Engineer: A phenylalanine on a loop marks this site on the target, a transcriptional regulator. The target sequence is MSRGKPYLVGHQEFAALYRVDPKQVAQWLSPSRGSVLDPETAIIVSGVRYWPLGFAAEWGATTARFRQVDLDVKARIIAEQGEGWEPGLGDELPPIVGQQEIIELFHLPAQGNLATTIATGRFPEHDWLLSGSMLWMLDTVLDAVPKLRESARSLPWDVDEAVVAALRDGTYNGPGSRVLTRGRHARKAL

The starting design, a 66-residue minibinder, is NLQHYYMALRRFERRGGSAEAVAEAIEEFRRYEERMLREGAPEQQREFMARMLERLERAYERARAQ

Co-folded model of the target and the binder:
């Protein structure tokens, strides 16, 4: 029945679940530490990793050294995100976008166009604010297109239907689909 | 490590698998579980591994019913 959003966590929420500093999550992901948190367990949105809450909550039991999840923190995350559902690892998620995907979706000409639209309240409210980043379900963005076009001065807000199709079928490989390597400046060629 | 077996379980639960592939995973997981029990896995982790085995066995039964 629920038409709500899947509960997700970024690195700060993941760290809170296990009562560690957010830097610890980066260390868990590190190959030099044996990738205690497997990077394949994340989805990637605008170059940043996010995890299904159900997986994140179970993860501490999956490591060689047991880690106790803080169930009070989990409950607060659920309450903060509101009506929704708890995905496990590999559960099908709706298409989720951040600013890099939105820029590609609309072919925005400058990086600041989206930031200005958000700052002035003309862009739809985010579905998540996770670890300092705004995320939307793709459908939240697409449903707002008529209103975006009504208020537009110089931007057409034309939807790239190929991008929509790729996001919906999980084949999107454009900007934001990969995490930068360590150092945040390196990028592997496609 | 236990995370790899958990990821395999989730793939079987979502997409299925051959009965042979699931049976092989069960055998490998039982050996891993035995080692972890011998090394003194905490109670919560022991309970999690038991639930994983139950879930793997259900995936096996589904694969056999095909």
């Amino acid at each position: 029945m629920s038409r709500g959003k899947p509960y997700l966590v970024g690195h700060q929420e993941f760290a809170a679940l296990y009562r560690v500093d957010p830097k610890q999550v980066a260390q868990w992901l590190s190959p030099s530490r044996g990738s205690v948190l497997d990077p394949e367990t994340a989805i990637i949105v605008s170059g940043v990793r996010y995890w299904p809450l159900g997986f994140a909550a179970e993860w501490g039991a999956t490591t060689a050294r047991f880690r106790q999840v803080d169930l009070d923190v989990k409950a607060r995350i659920i309450a903060e995100q509101g009506e929704g559902w708890e995905p496990g690892l590999g559960d099908e998620l709706p298409p989720i976008v951040g600013q890099q995907e939105i820029i590609e979706l609309f072919h925005l000409p400058a990086q600041g166009n989206l930031a200005t639209t958000i700052a002035t309240g003309r862009f739809p409210e985010h579905d998540w604010l996770l670890s300092g980043s705004m995320l939307w379900m793709l459908d939240t963005v697409l449903d707002a297109v008529p209103k975006l076009r009504e208020s537009a001065r110089s931007l057409p807000w034309d939807v790239d239907e190929a991008v929509v199709a790729a996001l919906r079928d999980g084949t999107y490989n454009g900007p934001g689909s990969r995490v930068l390597t360590r150092g945040r400046h390196a990028r592997k060629a496609l | 490590n236990l995370q790899h077996y958990y990821m395999a379980l989730r793939r079987f639960e979502r997409r299925g698998g051959s009965a042979e592939a699931v049976a092989e995973a069960i055998e490998e997981f039982r050996r891993y579980e035995e080692r972890m029990l011998r090394e003194g896995a905490p109670e919560q982790q022991r309970e999690f591994m038991a639930r994983m085995l139950e879930r793997l066995e259900r995936a096996y039964e589904r694969a056999r019913a095909q």

How do they meet?

Analyst: The binder's first helix lies against the target's Phe55, Thr62 and Leu89, while its third helix and the preceding loop reach the target's Glu58, Ala61 and Phe66. All structures and binding outcomes here are computational estimates, and none has been measured.

Engineer: Binder Gln44, in the third helix, rests against target Phe66. Should I worry that Q44F might wreck binding?

Analyst: No, predicted binding stays about the same. The ring touches the target's Ala61, Phe66 and Arg67, but the broader contact brings no clear benefit, so Gln44 stays.

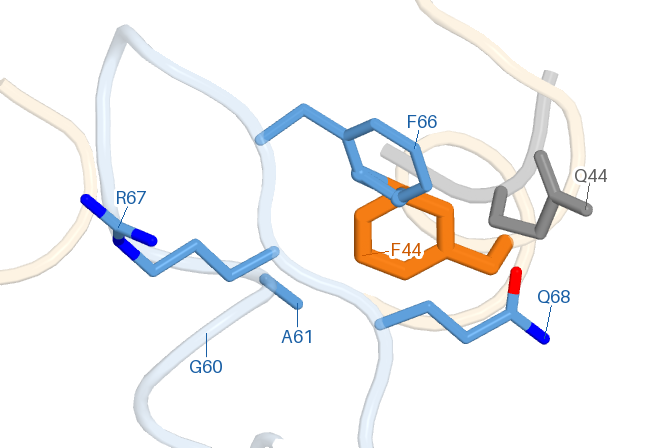
Q44F near target Ala61, Phe66 and Arg67, with the old side chain gray, the new one orange and target residues blue. These views use one predicted model apiece and draw its polar contacts as dashes; the text goes by what most predictions agree on, which may be fewer bonds.

Engineer: Binder Phe48, along the same helix, lies against target Glu58, Ala61 and Thr62. How does F48Y compare with the running best?

Analyst: It probably underperforms, and the model cannot place this variant reliably. The added hydroxyl may lack room against the target helix.

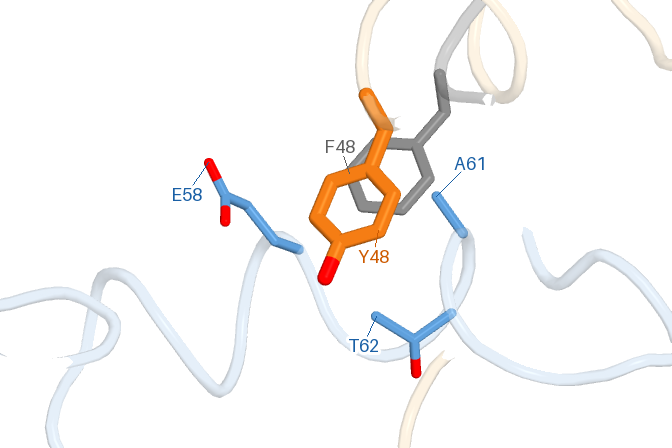
F48Y beside target Glu58, Ala61 and Thr62.

Engineer: In the first helix, binder Arg10 touches target Leu89, hydrogen-bonds to its backbone and forms a salt bridge with Asp91. Does R10T weaken binding?

Analyst: No, it is predicted to strengthen it, and becomes the running best. Thr10 gives up those links and sits against target Gly90. Elsewhere, binder Gln44 gains the target's Gln68 and a hydrogen bond to the Val69 backbone, and binder Arg51 pairs with target Glu58, though binder Gln45 loses its backbone partners. The benefit may come from this resettling.

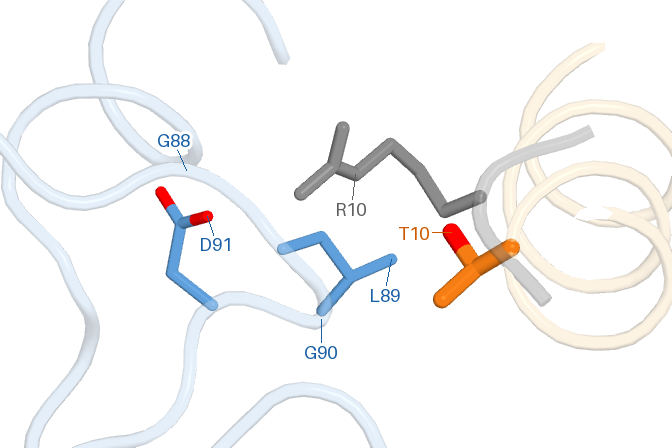
R10T beside target Leu89, Gly90 and Asp91.

Engineer: Binder Pro42, in the loop before the third helix, touches target Phe66. Does P42Y give stronger binding?

Analyst: No, predicted binding weakens sharply, with no dependable bound structure. Proline restricts the backbone, and may hold this turn in a shape that suits Phe66.

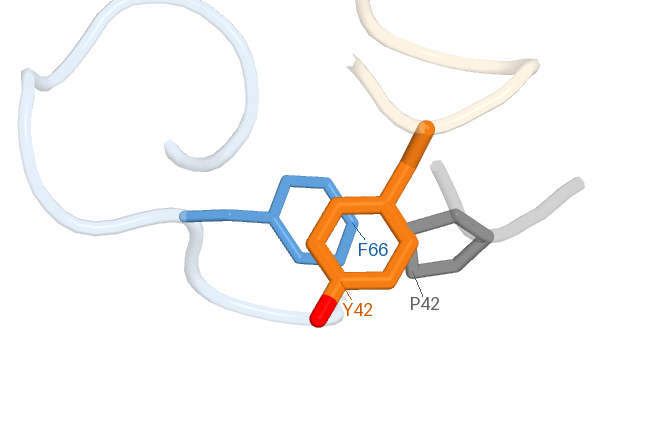
P42Y next to target Phe66.

Engineer: What is your verdict on F48W, replacing the binder ring that faces target Glu58, Ala61 and Thr62?

Analyst: Unfavorable; computed binding goes down and the docking is uncertain. Like tyrosine, tryptophan enlarges the side chain, which suggests limited space.

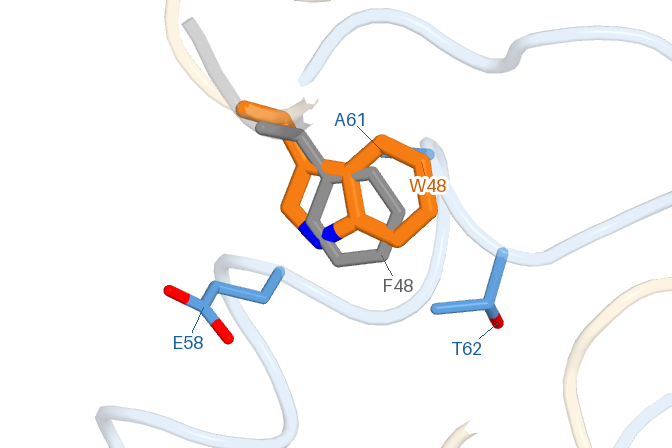
F48W facing target Glu58, Ala61 and Thr62.

Engineer: Binder Gln44 now touches target Phe66 and Gln68 and bonds to the Val69 backbone. How does Q44I change predicted affinity?

Analyst: It falls steeply, and no convincing arrangement emerges. Isoleucine has no amide for that bond, and its branched shape may fit the loop poorly.

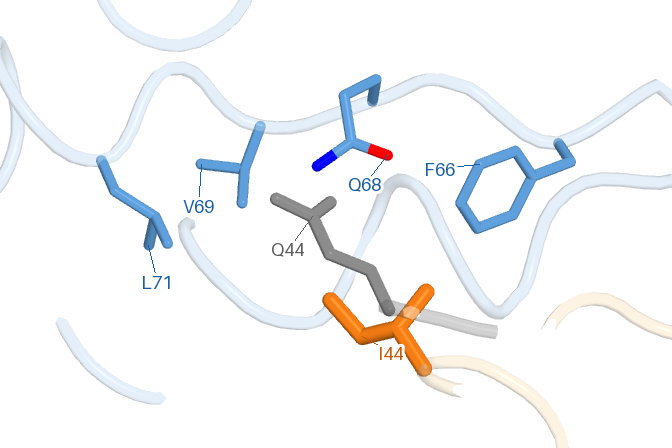
Q44I near target Phe66, Gln68, Val69 and Leu71.

Engineer: Binder Arg51, in the third helix, forms a salt bridge with target Glu58. Is R51Y a danger to binding?

Analyst: Yes, binding is predicted to worsen greatly, leaving the placement unresolved. Tyrosine probably cannot replace a flexible, positive partner for the carboxylate.

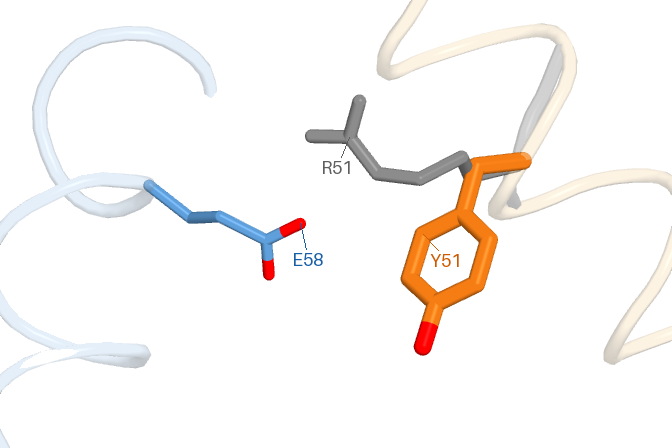
R51Y laid onto the earlier design's pose, beside target Glu58.

Engineer: Early in the first helix, binder Gln3 touches target Asp38 and hydrogen-bonds to the Val36 and Asp38 backbone, while its own backbone bonds to that of Thr62. Evaluate Q3M against the running best.

Analyst: It probably outperforms it, and is carried forward. Met3 keeps the Thr62 backbone bond and trades the other links for contact with target Phe55 and Thr62, while binder Met7 leaves target Asp38 and Thr41. A flexible, nonpolar chain likely suits the surface around that aromatic ring.

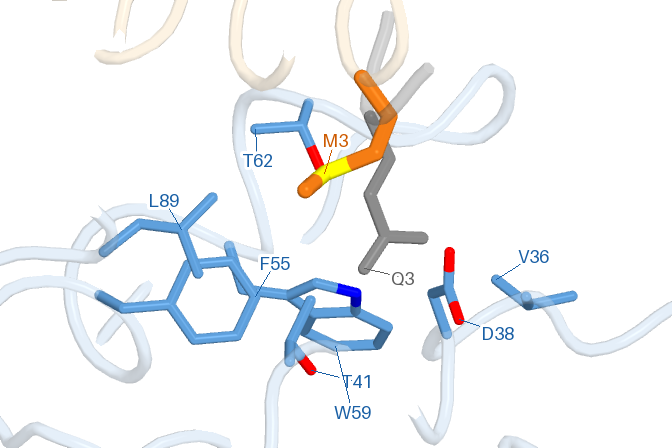
Q3M among target Val36, Asp38, Phe55 and Thr62.

Engineer: With Met3 in place, binder Pro42 still touches target Phe66. Does P42Y weaken binding in this setting?

Analyst: Yes, severely in the prediction, and again without a trustworthy complex. The repeat suggests a local problem with the turn or with tyrosine's bulk.

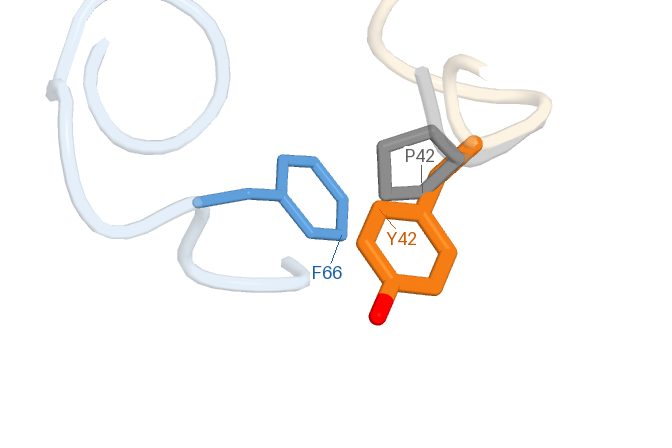
P42Y in the Met3 design, beside target Phe66.

Engineer: Binder Thr10 currently rests on target Leu89. Does the reversal, T10R, bind more strongly than the running best?

Analyst: No, predicted binding roughly matches, so Thr10 stays. Arginine regains the Leu89 backbone bond and the Asp91 salt bridge, and binder Arg55 pairs with target Glu58. However, binder Leu2 and Gln44 lose their bonds to the backbone of target Thr62 and Val69. These changes may cancel, so threonine's earlier advantage seems to depend on context.

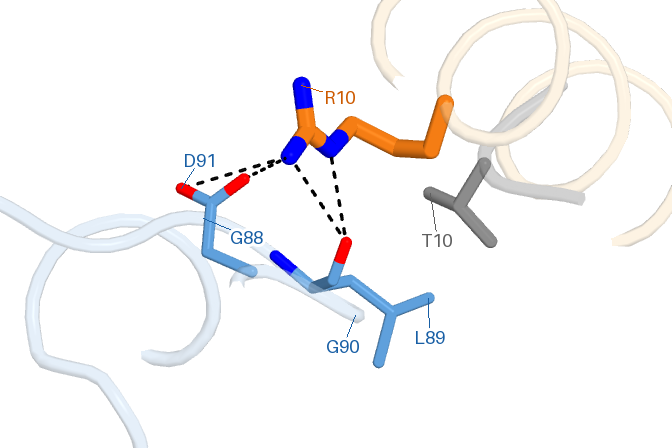
T10R beside target Gly88, Leu89, Gly90 and Asp91.

Engineer: Binder Ala41, in the loop, has no lasting contact with the target. What verdict does A41V get?

Analyst: Unfavorable; predicted binding goes down. Valine makes no consistent contact either, so the contacts don't explain it. Branching might disturb the loop.

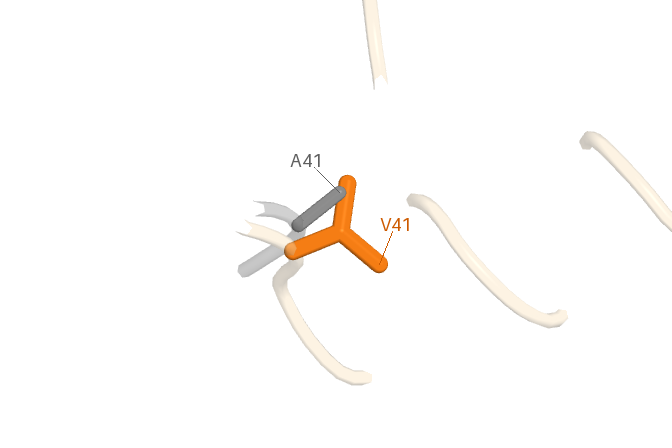
A41V, with no target residue close enough to be drawn.

Engineer: Binder Met3 lies against target Phe55 and Thr62. Describe the change in predicted affinity with M3A.

Analyst: It drops a long way, and the binder has no well-defined position. A methyl group is probably too short to cover the surface methionine reaches.

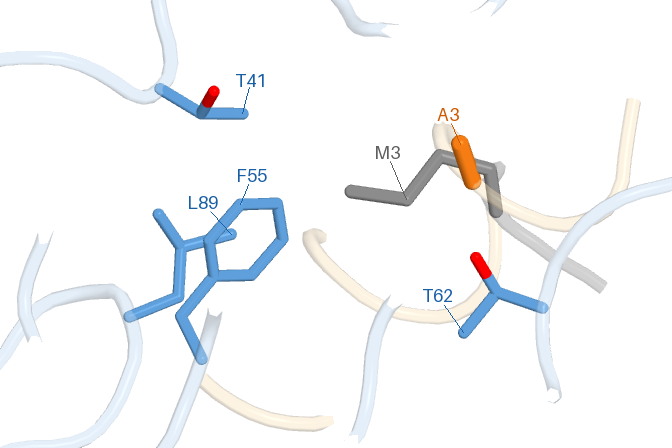
M3A near target Thr41, Phe55, Thr62 and Leu89.

Engineer: In the running best, binder Gln45 of the third helix bonds to the target's Ala61 backbone and touches Phe66. Should Q45D worry me?

Analyst: Yes, predicted binding is far worse, and the modelled placement is unreliable. Aspartate is shorter, cannot donate a hydrogen bond to a backbone carbonyl, and may bring an unwelcome charge near the ring.

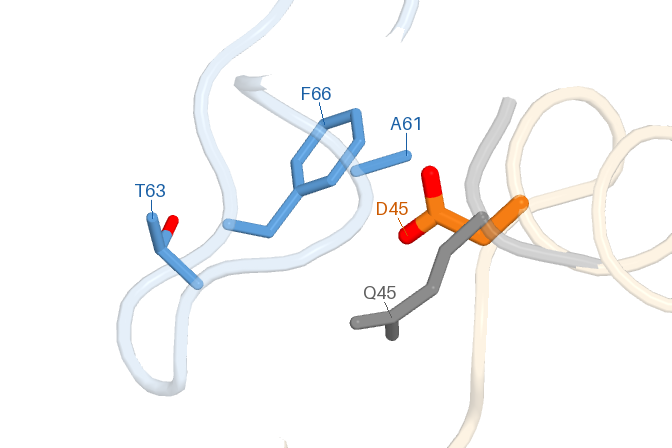
Q45D laid onto the earlier design's pose, near target Ala61, Thr63 and Phe66.

Engineer: Back at binder Met3, against target Phe55 and Thr62, how does M3H compare with the running best?

Analyst: It probably underperforms by a wide margin. His3 keeps the backbone bond to Thr62 but loses the side-chain packing, and binder Asn1 and Leu2 lose links too. Together with glutamine and alanine, this suggests the position needs both reach and nonpolar character.

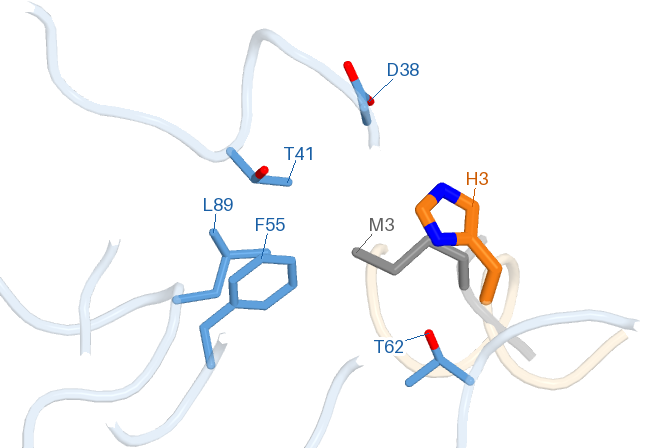
M3H near target Asp38, Phe55 and Thr62.

Engineer: Binder Gln44 still meets target Phe66, Gln68 and the Val69 backbone. Does Q44L weaken binding?

Analyst: Yes, the predicted loss is large. Leucine touches only Phe66. The missing hydrogen bond is unlikely to be the whole cause, since phenylalanine was tolerated in the starting design, before that bond appeared. Branched aliphatic chains may simply reach too little of this loop.

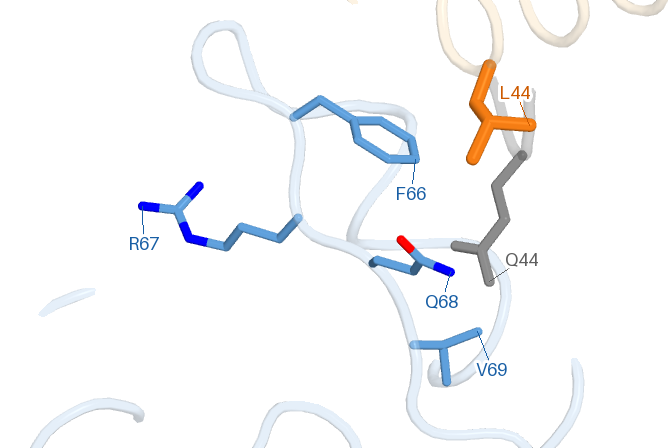
Q44L along target Phe66, Arg67, Gln68 and Val69.

Engineer: Binder Phe48 remains against target Glu58, Ala61 and Thr62. Does F48V bring stronger binding?

Analyst: Yes, predicted binding is much stronger, and this becomes the running best. Val48 keeps Glu58 and Ala61 but lets go of Thr62. Binder Glu13 and Arg14 now reach target Gly90, and Arg14 bonds to the Leu89 backbone, though binder Leu2 loses its Thr62 backbone bond. A smaller side chain may let the binder seat better, consistent with both larger rings faring worse.

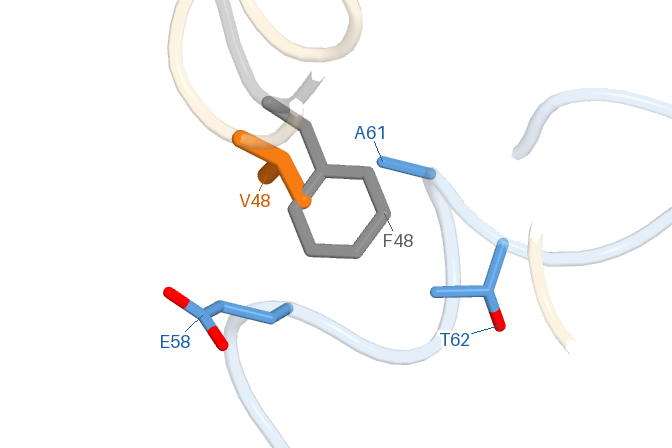
F48V beside target Glu58, Ala61 and Thr62.

Engineer: Binder Tyr6, in the first helix, touches target Phe55, Glu58, Thr62 and Leu89, and hydrogen-bonds to Glu58. What is your verdict on Y6V?

Analyst: Strongly unfavorable; computed binding goes far down. Val6 touches only Thr62, and binder Met7, Thr10 and Arg14 lose contacts with target Leu89 or Gly90. Tyrosine probably bridges the target's helices and this loop, its ring covering nonpolar surface while its hydroxyl serves Glu58.

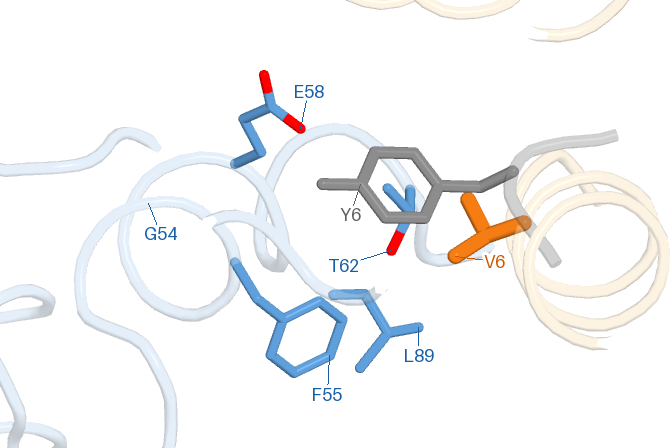
Y6V among target Phe55, Glu58, Thr62 and Leu89.

Engineer: Which design is best overall?

Analyst: The one combining R10T, Q3M and F48V, which has a confidently modelled interface and is predicted to bind far better than the start. Its sequence is NLMHYYMALTRFERRGGSAEAVAEAIEEFRRYEERMLREGAPEQQREVMARMLERLERAYERARAQ

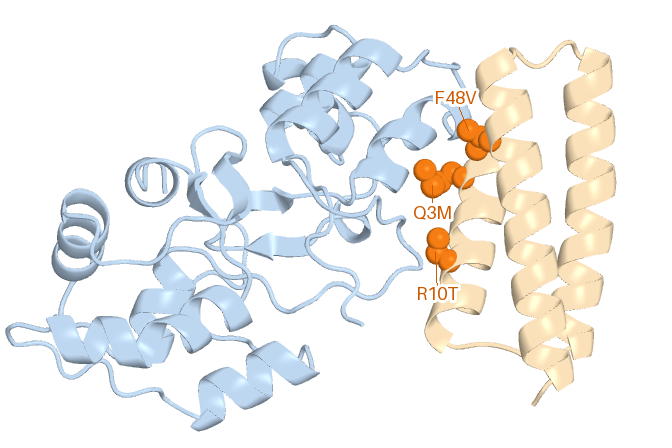
The whole final complex, with the target pale blue, the binder pale orange and the side chains that differ from the start as orange spheres.

Engineer: What does this target want from a binder?

Analyst: In the binder's first helix, the predictions favor a long, nonpolar Met3 against target Phe55 and Thr62, and Tyr6 spanning Phe55, Glu58 and Leu89. Position 10 takes threonine or arginine once Met3 is present, so a salt bridge to target Asp91 looks optional.

In the binder's loop and third helix, they favor Ala41 and Pro42 at the turn, Gln44 and Gln45 offering amides to the target backbone around Phe66, a compact Val48 against target Glu58 and Ala61, and a positive Arg51 for Glu58.

They disfavor alanine or histidine at binder position 3, valine at 6 or 41, tyrosine at 42 or 51, isoleucine or leucine at 44, aspartate at 45, and aromatic bulk at 48.